Client: The site on this putative pterin-4-alpha-carbinolamine dehydratase from Alphaproteobacteria sets a greasy helical patch among charged side chains. How can an antibody Fv cover the one while satisfying the others?

The target is: MVEKIPADAWALMSSGLPAWKKLEGSDAIKRVIKFDNFNQAWGFMTRIALEAERINHHPEWLNIYGKVEVTLTTHECDGLSERDIILARFIDATVHEMTTNQEKEHA

The starting Fv is: VH: QVQLVQSGAEVKKPGSSVKVSCKASGYLSTVNITSWVRQAPGQGLEWIGGIDEDEDETNYNAKFQGRVTITVDKSTTTAYMELSSLRSEDTAVYFCARLVIDIDGDADYVWGQGTTVTVSS VL: DIQMTQSPSSLSASVGDRVTITCKASQSISIFLAWYQQKPGKAPKFLIYAADTLASGVPDRFSGSGSGTDFTLTISSLQPEDFATYFCQQLKTNQTTFGQGTKLEIK

In silico complex, binder last:
């Protein structure tokens, strides 16, 4: 069951997602992520796909070489729901982990 | 540097009303949401209600609906909570809290100092 | 209403200890959980939101985890200023509720 998020809960959850932009004219959020190469982009997408299937909530996305564009929305509530927030946060954590590992490899 | 200053302590008789004010200064946030919470002596926290100024939405704890009114004065950046038909079990410290989300997306709920309301028979 | 139950009701610990406090919801609240710290005679302090995200200015010895019904607040190395009462709050619904509190005392 998809429930409306209270105003302060939404404000708090949105504050933790600064890399995501709300799309004009639709109730959706989008993030563009650029990796150095396709292997990193594919590894990222593979990890997100597994989580998306686990929570039964899947992104709309586009991949071109190292670039991944991810759009999240929930058609059941004509907008954004807790599922979009959960997946967005997982995506952000995955990007952070992969970026941190890249920094260690260059050290 | 957000600061919330609440009105002073009150002693009330059962059946009367109390109106607590909460004035904000230095408030810079992308949202304008205020919550009211109380704490009876030796007890935990109890949500009373809240207001979203930007959406003109007020929500109340069902236990207080019909007895509580939350309003704002935007010109003075002051929120108010009025509780009517007071009973002895309404004796508590009443807090306001305002959600602060800065330009970098860092979040805090900033609380007032509390207002002690004593209802004695 | 969603009931929030904290465990333990109180505990004693020493500076430097690792401390874990739990919060259980009567039904799923996804990740819409906040943690607060309150010292005697003071207003609560906002610690964590979205189950695992630190509020502004909160030291990284605090961490949160969990989703659904079971949540944990952890203090990795207890400091003298951490002795306080801790509350959880569900923000899933407009009828938001707090746990009863957990008092953390100096041993």
């Amino acid at each position: 069951m998809v429930e409306k998020i209270p105003a302060d809960a939404w404000a708090l959850m949105s504050s933790g997602l600064p890399a995501w932009k709300k799309l004009e004219g639709s109730d959706a959020i989008k993030r563009v992520i650029k990796f150095d190469n396709f292997n990193q982009a594919w590894g990222f997408m593979t990890r997100i796909a597994l989580e998306a299937e686990r929570i039964n909530h899947h992104p709309e996305w586009l991949n071109i070489y190292g670039k991944v564009e991810v759009t999240l929305t929930t058609h059941e509530c004509d907008g954004l729901s807790e599922r979009d927030i959960i997946l967005a946060r997982f995506i952000d954590a995955t990007v952070h982990e992969m970026t941190t590992n890249q920094e260690k490899e260059h050290a | 540097q957000v600061q919330l200053v609440q009105s002073g302590a009150e002693v009330k008789k059962p059946g009367s009303s109390v109106k607590v004010s909460c004035k904000a200064s230095g408030y810079l946030s992308t949202v304008n949401i205020t919550s009211w919470v109380r704490q009876a002596p030796g007890q935990g926290l109890e949500w009373i209600g809240g207001i979203d100024e930007d959406e003109d939405e007020t929500n109340y704890n069902a236990k207080f609906q019909g007895r509580v009114t939350i309003t704002v004065d935007k010109s003075t950046t002051t929120a108010y909570m009025e509780l009517s038909s007071l009973r002895s079990e309404d004796t508590a410290v009443y807090f306001c809290a305002r959600l602060v989300i800065d330009i970098d997306g860092d979040a805090d709920y900033v609380w007032g100092q509390g207002t002690t309301v004593t209802v004695s028979s | 209403d969603i009931q929030m139950t904290q465990s333990p009701s109180s505990l004693s610990a020493s500076v430097g200890d690792r401390v874990t406090i739990t919060c259980k919801a009567s039904q799923s609240i996804s990740i819409f959980l906040a943690w607060y710290q309150q010292k005697p005679g003071k207003a609560p302090k906002f610690l964590i939101y979205a189950a695992d995200t630190l509020a502004s200015g909160v030291p990284d010895r605090f961490s949160g985890s969990g989703s659904g019904t079971d949540f944990t607040l952890t203090i990795s190395s207890l400091q003298p200023e951490d002795f306080a009462t801790y509350f959880c709050q569900q923000l899933k619904t407009n009828q938001t509720t707090f746990g009863q509190g957990t008092k953390l005392e100096i041993k």

Consultant: Every structure and binding effect here comes from a prediction model, not a laboratory test. Numbering is sequential along each chain, and antibody residues are introduced as heavy-chain or light-chain.

Client: Take heavy-chain isoleucine 33 to methionine and light-chain lysine 92 to asparagine. The isoleucine rests on target Ala7 and Asp8; the lysine pairs with target Glu82.

Consultant: The predicted effect is negative. No reliable pose emerges, though losing the charge pair may contribute.

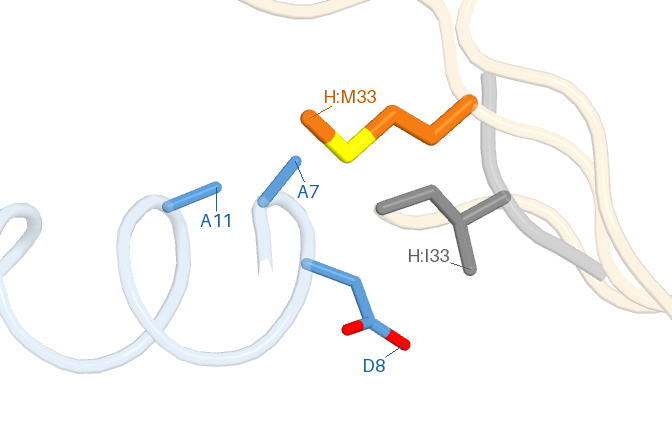
Heavy-chain isoleucine 33 (gray) to methionine (orange), with target Ala7, Asp8 and Ala11 (blue). Only one of the repeated predictions is pictured each time, with dashes for its possible hydrogen bonds; the description keeps to bonds found in a majority of the models.

Client: What about heavy-chain threonine 30 to lysine and tyrosine 109 to tryptophan? The threonine lacks a steady contact; the tyrosine hydrogen-bonds to target Asp8.

Consultant: This ranks worse than the start, and its placement is uncertain. Bulkier tryptophan may be unable to reproduce the hydroxyl's bond.

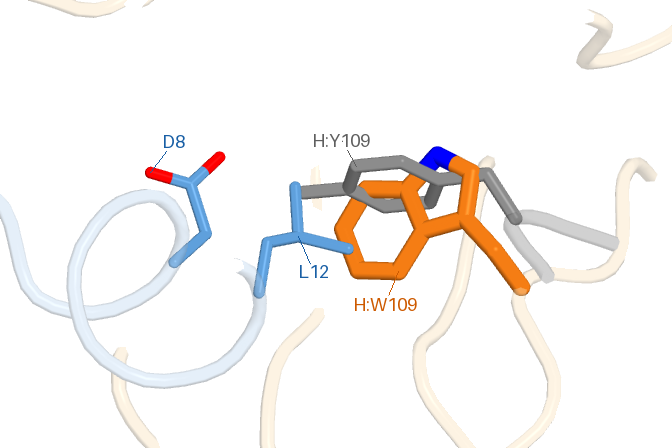
Heavy-chain tyrosine 109 to tryptophan, overlaid on the earlier pose, with target Asp8 and Leu12.

Client: And light-chain lysine 92 to asparagine with asparagine 94 to leucine? The originals meet target Glu82 and Pro6, respectively.

Consultant: It comes out behind in the prediction. The contacts are unresolved, but the missing positive charge is again a suspect.

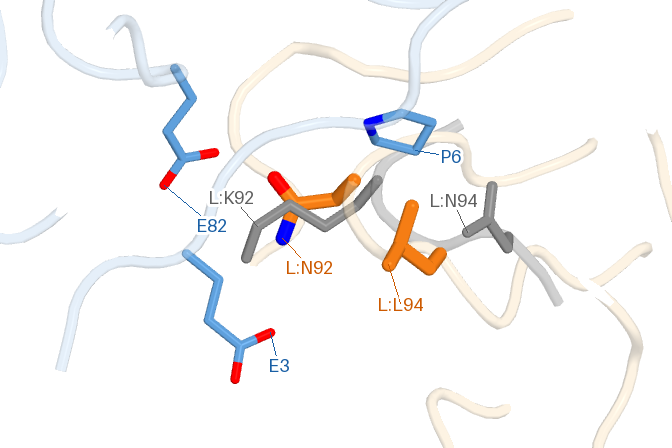
Light-chain lysine 92 to asparagine and asparagine 94 to leucine, with target Glu3, Pro6 and Glu82.

Client: Consider heavy-chain aspartate 52 to glutamate and isoleucine 101 to leucine. The aspartate touches target Ala7; the isoleucine, Ala11 and Ser15.

Consultant: That is a predicted loss. Both mutations change shape while conserving chemistry, and no trustworthy pose explains the result.

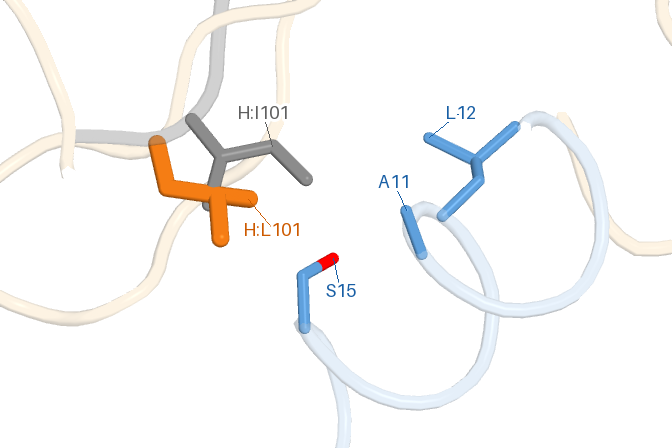
Heavy-chain isoleucine 101 to leucine, with target Ala11, Leu12 and Ser15.

Client: How about light-chain lysine 92 to arginine and threonine 96 to arginine? The lysine pairs with target Glu82; the threonine has no regular partner.

Consultant: This ranks better and becomes the current lead. Light-chain Arg92 keeps the salt bridge and hydrogen-bonds to target Glu3's backbone, while light-chain Arg96 lies against target Pro6 and pairs with Asp8. Arginine's reach and charged, hydrogen-donating tip probably suit these acidic edges, though neither mutation is isolated.

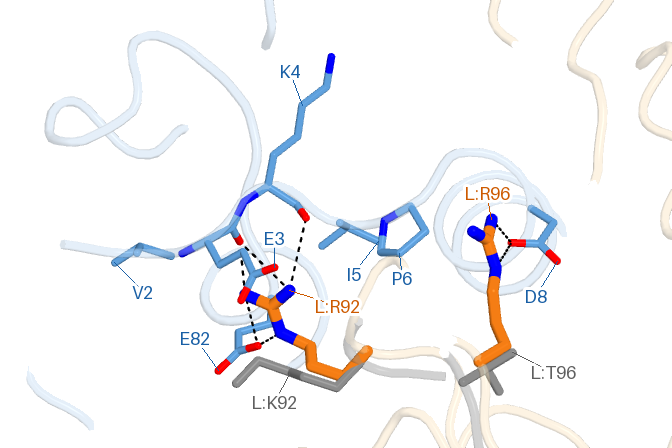
Light-chain lysine 92 and threonine 96 to arginine, with target Glu3, Pro6, Asp8 and Glu82.

Client: From there, what of light-chain leucine 91 to valine and arginine 92 to tyrosine? The leucine grazes target Pro6, Asp8, Ala9 and Leu12; the arginine holds Glu3 and Glu82.

Consultant: It is expected to be a weaker binder. Valine meets target Ala9, but tyrosine only brushes Pro6 and Glu82, suggesting a neutral ring cannot replace the charge.

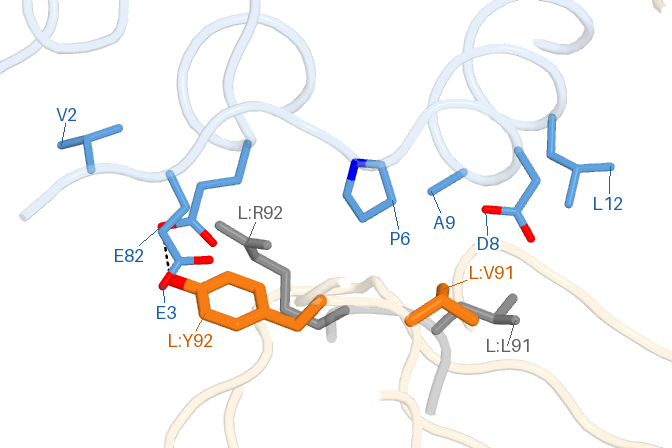
Light-chain leucine 91 to valine and arginine 92 to tyrosine, with target Pro6, Ala9 and Glu82.

Client: And heavy-chain leucine 99 to tyrosine with light-chain alanine 50 to methionine? The leucine sits against target Asp8 and Leu12, the alanine against Met13.

Consultant: The design ranks worse. Both replacements keep those partners, but losses elsewhere include heavy-chain Tyr109's bond to target Asp8. Added bulk may displace neighbours.

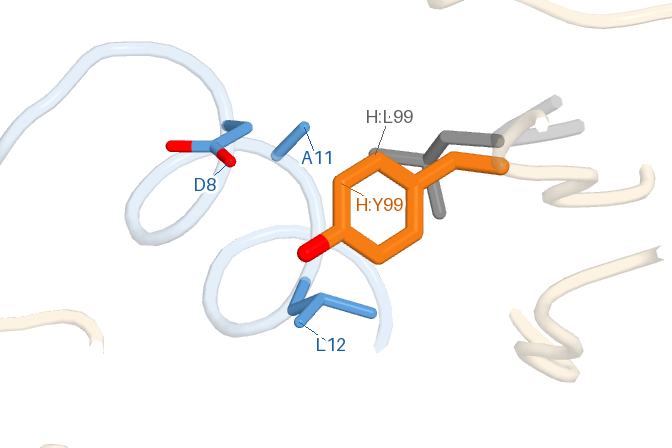
Heavy-chain leucine 99 to tyrosine, with target Asp8, Ala11 and Leu12.

Client: Take light-chain alanine 50 to tryptophan and arginine 96 to phenylalanine. The alanine contacts target Met13; the arginine, Pro6 and Asp8.

Consultant: The predicted loss is large, with no dependable pose. Crowding near target Met13 and removing the Asp8 salt bridge are both plausible causes.

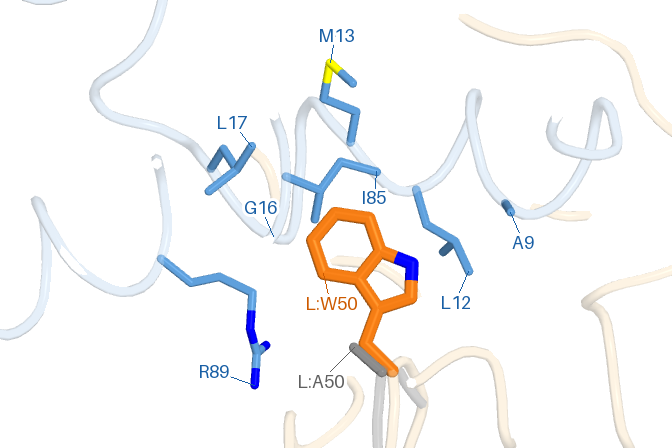
Light-chain alanine 50 to tryptophan, with target Leu12, Met13 and Arg89.

Client: What about heavy-chain isoleucine 33 to phenylalanine and light-chain threonine 53 to serine? The isoleucine touches target Ala7 and Asp8; the threonine hydrogen-bonds to Arg89.

Consultant: The prediction is essentially unchanged, so the current lead stays. Phenylalanine keeps the same partners, while serine lets go of target Arg89. That bond may be dispensable, or the effects may cancel.

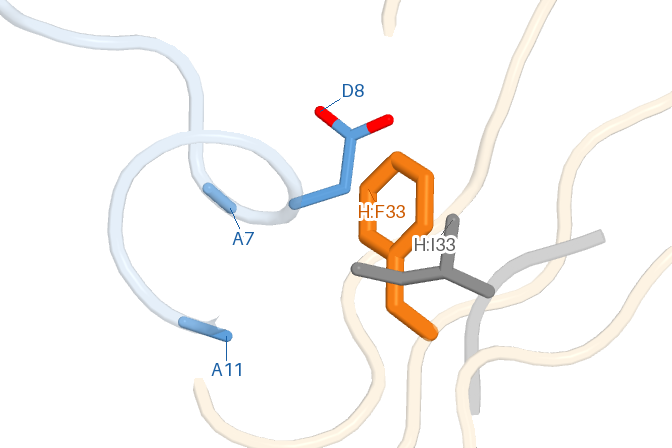
Heavy-chain isoleucine 33 to phenylalanine, with target Ala7, Asp8 and Ala11.

Client: And light-chain phenylalanine 32 to tyrosine with asparagine 94 to arginine? The ring nestles among target Ile5, Ala9, Met13, Glu82 and Ile85; the asparagine skims Glu3 and Pro6.

Consultant: It ranks about level and is not kept. Tyrosine hydrogen-bonds to target Asp27, and the new arginine makes a backbone hydrogen bond with Glu3, but light-chain Arg92 loses its salt bridge. Gains and losses seem to balance.

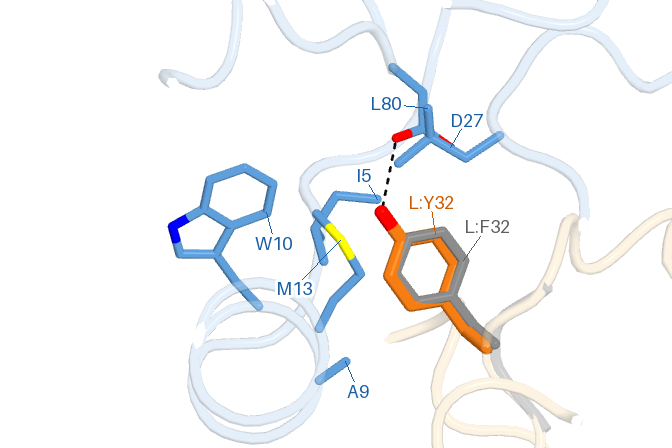
Light-chain phenylalanine 32 to tyrosine, old binder overlaid on the new pose, with target Ile5, Met13 and Asp27.

Client: Consider heavy-chain isoleucine 33 to lysine and light-chain phenylalanine 32 to arginine. The isoleucine meets target Ala7 and Asp8; the ring covers the patch around Met13.

Consultant: This comes out far behind in the prediction and cannot be placed reliably. Burying charges against nonpolar surface is probably costly.

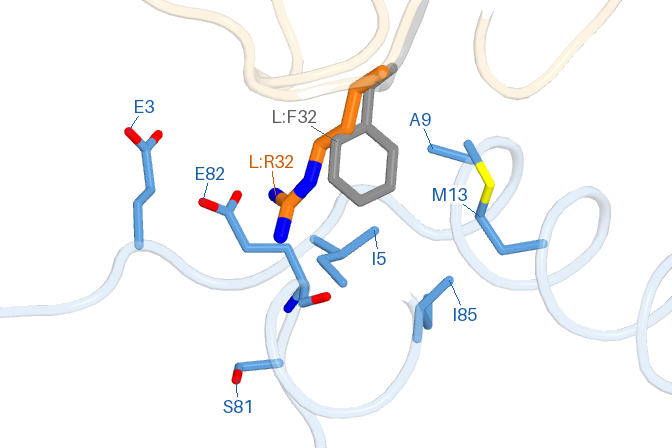
Light-chain phenylalanine 32 to arginine, overlaid on the earlier pose, with target Ile5, Met13 and Ile85.

Client: How about light-chain serine 30 to tyrosine and isoleucine 31 to phenylalanine? The serine hardly reaches target Glu82 and Ile86; the isoleucine touches Met13.

Consultant: A predicted gain makes this the current lead. Tyrosine leans on target Glu82 and hydrogen-bonds to it, while phenylalanine spans Met13, Ile85 and Ile86. The rings likely cover surface that the smaller residues leave exposed.

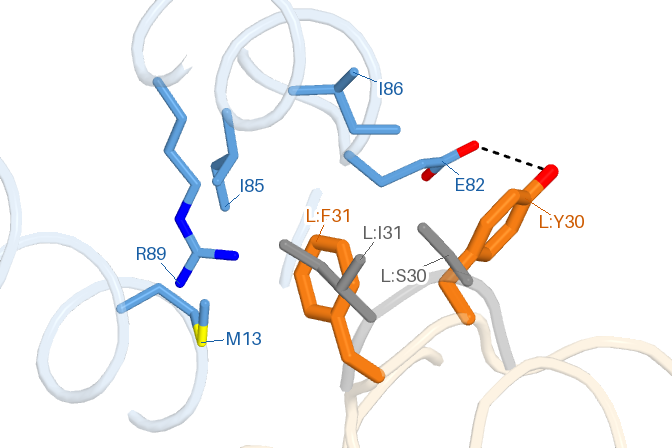
Light-chain serine 30 to tyrosine and isoleucine 31 to phenylalanine, with target Met13, Glu82, Ile85 and Ile86.

Client: What of light-chain arginine 92 to histidine and asparagine 94 to lysine? The arginine now bonds to target Glu82 and the backbone of Glu3 and Lys4; the asparagine has a backbone hydrogen bond with Glu3.

Consultant: The predicted effect is negative. Histidine only hydrogen-bonds to target Glu82, lysine touches Pro6, and heavy-chain Tyr109 loses its bond to target Asp8. Shorter, mostly neutral histidine is probably a poor substitute for arginine.

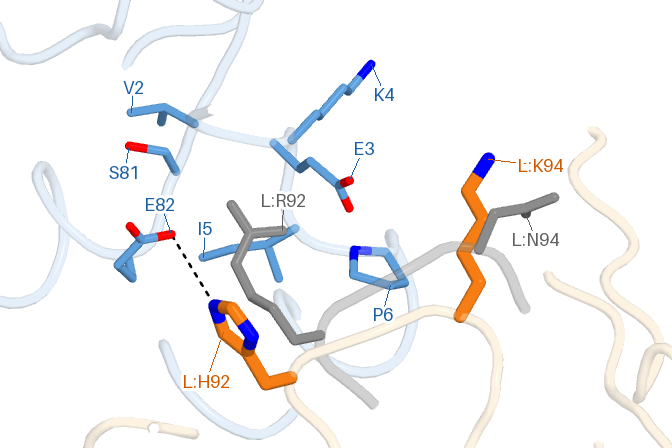
Light-chain arginine 92 to histidine and asparagine 94 to lysine, with target Glu3, Pro6 and Glu82.

Client: And light-chain tyrosine 30 to arginine with alanine 50 to aspartate? The tyrosine bonds to target Glu82; the alanine abuts Met13.

Consultant: That ranks worse. Both replacements make only glancing contact, and light-chain Phe32 slips off target Glu82 and Ile85. Aspartate may be too polar for this patch, and a nearby acid does not guarantee arginine a salt bridge.

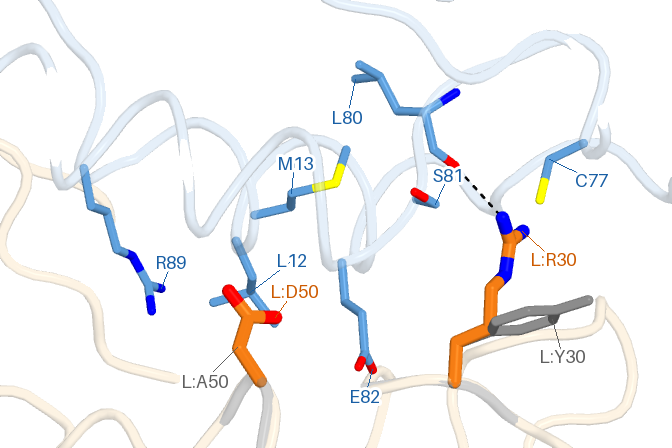
Light-chain tyrosine 30 to arginine and alanine 50 to aspartate, old binder overlaid on the new pose, with target Met13 and Glu82.

Client: Take heavy-chain leucine 99 to lysine and light-chain phenylalanine 32 to tryptophan. The leucine contacts target Asp8 and Leu12; the phenylalanine, the Met13 patch.

Consultant: It is expected to be a much weaker binder. Without a settled pose, a buried charge or an oversized ring remains conjecture.

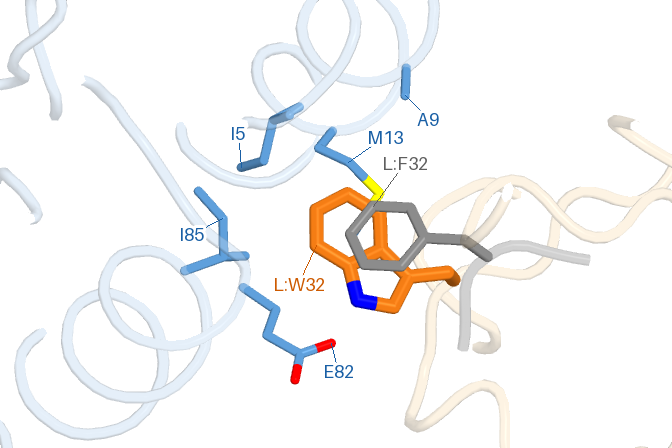
Light-chain phenylalanine 32 to tryptophan, with target Ile5, Met13 and Ile85.

Client: What about heavy-chain valine 31 to methionine and light-chain phenylalanine 32 to tyrosine? The valine touches target Ala11; the ring, that same patch.

Consultant: This ranks far worse. Methionine keeps target Ala11, tyrosine drops Ile85, and heavy-chain Asp52 leaves target Ala7. These small changes do not explain so large a loss, especially as the earlier design with this tyrosine holds level.

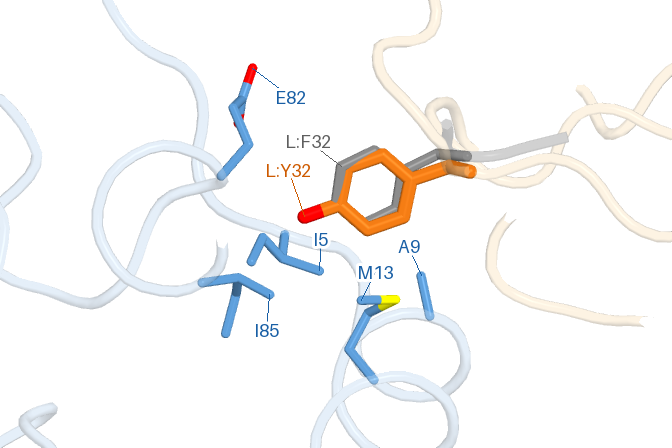
Light-chain phenylalanine 32 to tyrosine, with target Ala9, Met13 and Ile85.

Client: Consider heavy-chain alanine 107 to proline and light-chain leucine 91 to phenylalanine. Both originals graze target Leu12, and the leucine also skims Pro6, Asp8 and Ala9.

Consultant: It comes out ahead in the prediction and becomes the current lead. Proline presses against target Leu12 and Ser15, and phenylalanine against Ala9, Leu12 and Met13. Together they probably fill gaps along the helix.

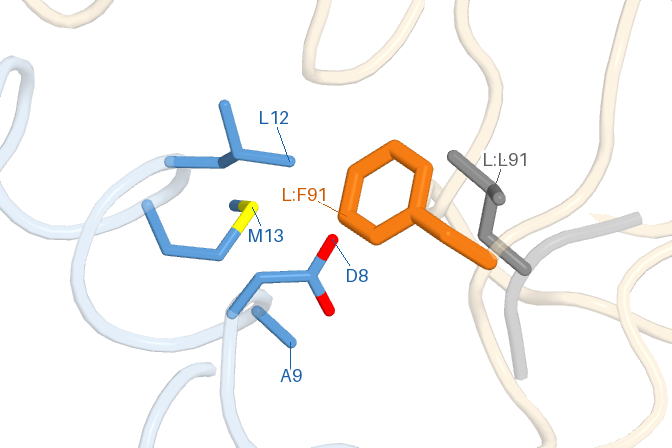
Light-chain leucine 91 to phenylalanine, with target Ala9, Leu12 and Met13.

Client: And heavy-chain tyrosine 109 to phenylalanine with light-chain arginine 92 to glutamine? The tyrosine bonds to target Asp8 and touches Leu12; the arginine engages Glu3, Lys4, Ile5 and Glu82.

Consultant: The predicted effect is strongly negative. Phenylalanine retains only target Leu12, and glutamine scarcely reaches Glu82, which also loses its bond to light-chain Tyr30. Stripping partners from both acids is the likely cause.

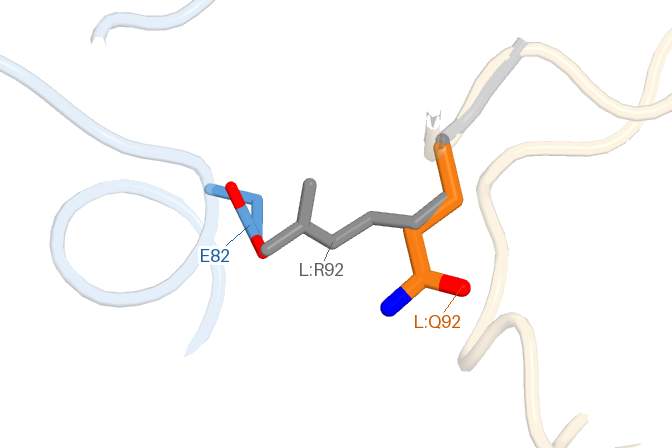
Light-chain arginine 92 to glutamine, old binder overlaid on the new pose, with target Glu82.

Client: Which design is best overall?

Consultant: The current lead, which ranks far better than the start. It carries heavy-chain Pro107 and light-chain Tyr30, Phe31, Phe91, Arg92 and Arg96.

Its sequence is: VH: QVQLVQSGAEVKKPGSSVKVSCKASGYLSTVNITSWVRQAPGQGLEWIGGIDEDEDETNYNAKFQGRVTITVDKSTTTAYMELSSLRSEDTAVYFCARLVIDIDGDPDYVWGQGTTVTVSS VL: DIQMTQSPSSLSASVGDRVTITCKASQSIYFFLAWYQQKPGKAPKFLIYAADTLASGVPDRFSGSGSGTDFTLTISSLQPEDFATYFCQQFRTNQRTFGQGTKLEIK

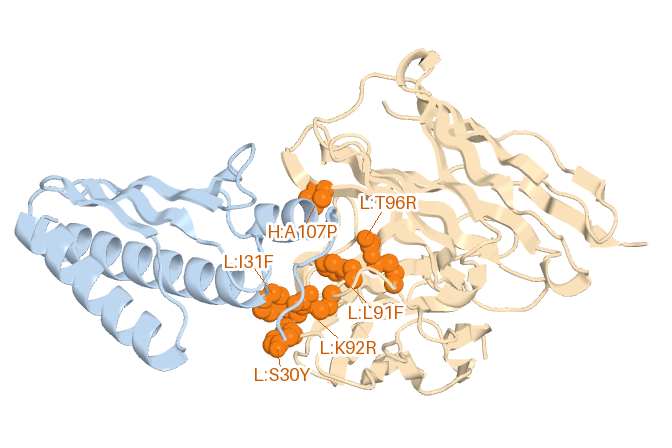
The final complex, with the target pale blue, the binder pale orange and mutated side chains as orange spheres.

Client: So what does this target want?

Consultant: The predictions favor a ring-rich centre: light-chain Phe31, Phe32 and Phe91 and heavy-chain Pro107 over target Ala9, Leu12, Met13, Ile85 and Ile86. They also favor a positive charge and a hydroxyl at each flanking acid: light-chain Arg92 and Tyr30 for target Glu82, and light-chain Arg96 and heavy-chain Tyr109 for target Asp8.

Because the mutations come in pairs, individual credit is uncertain. Still, the predictions argue against neutralizing those arginines, adding bulk or charge at light-chain Ala50 or heavy-chain Leu99, and replacing light-chain Phe32 with a charged or much larger side chain.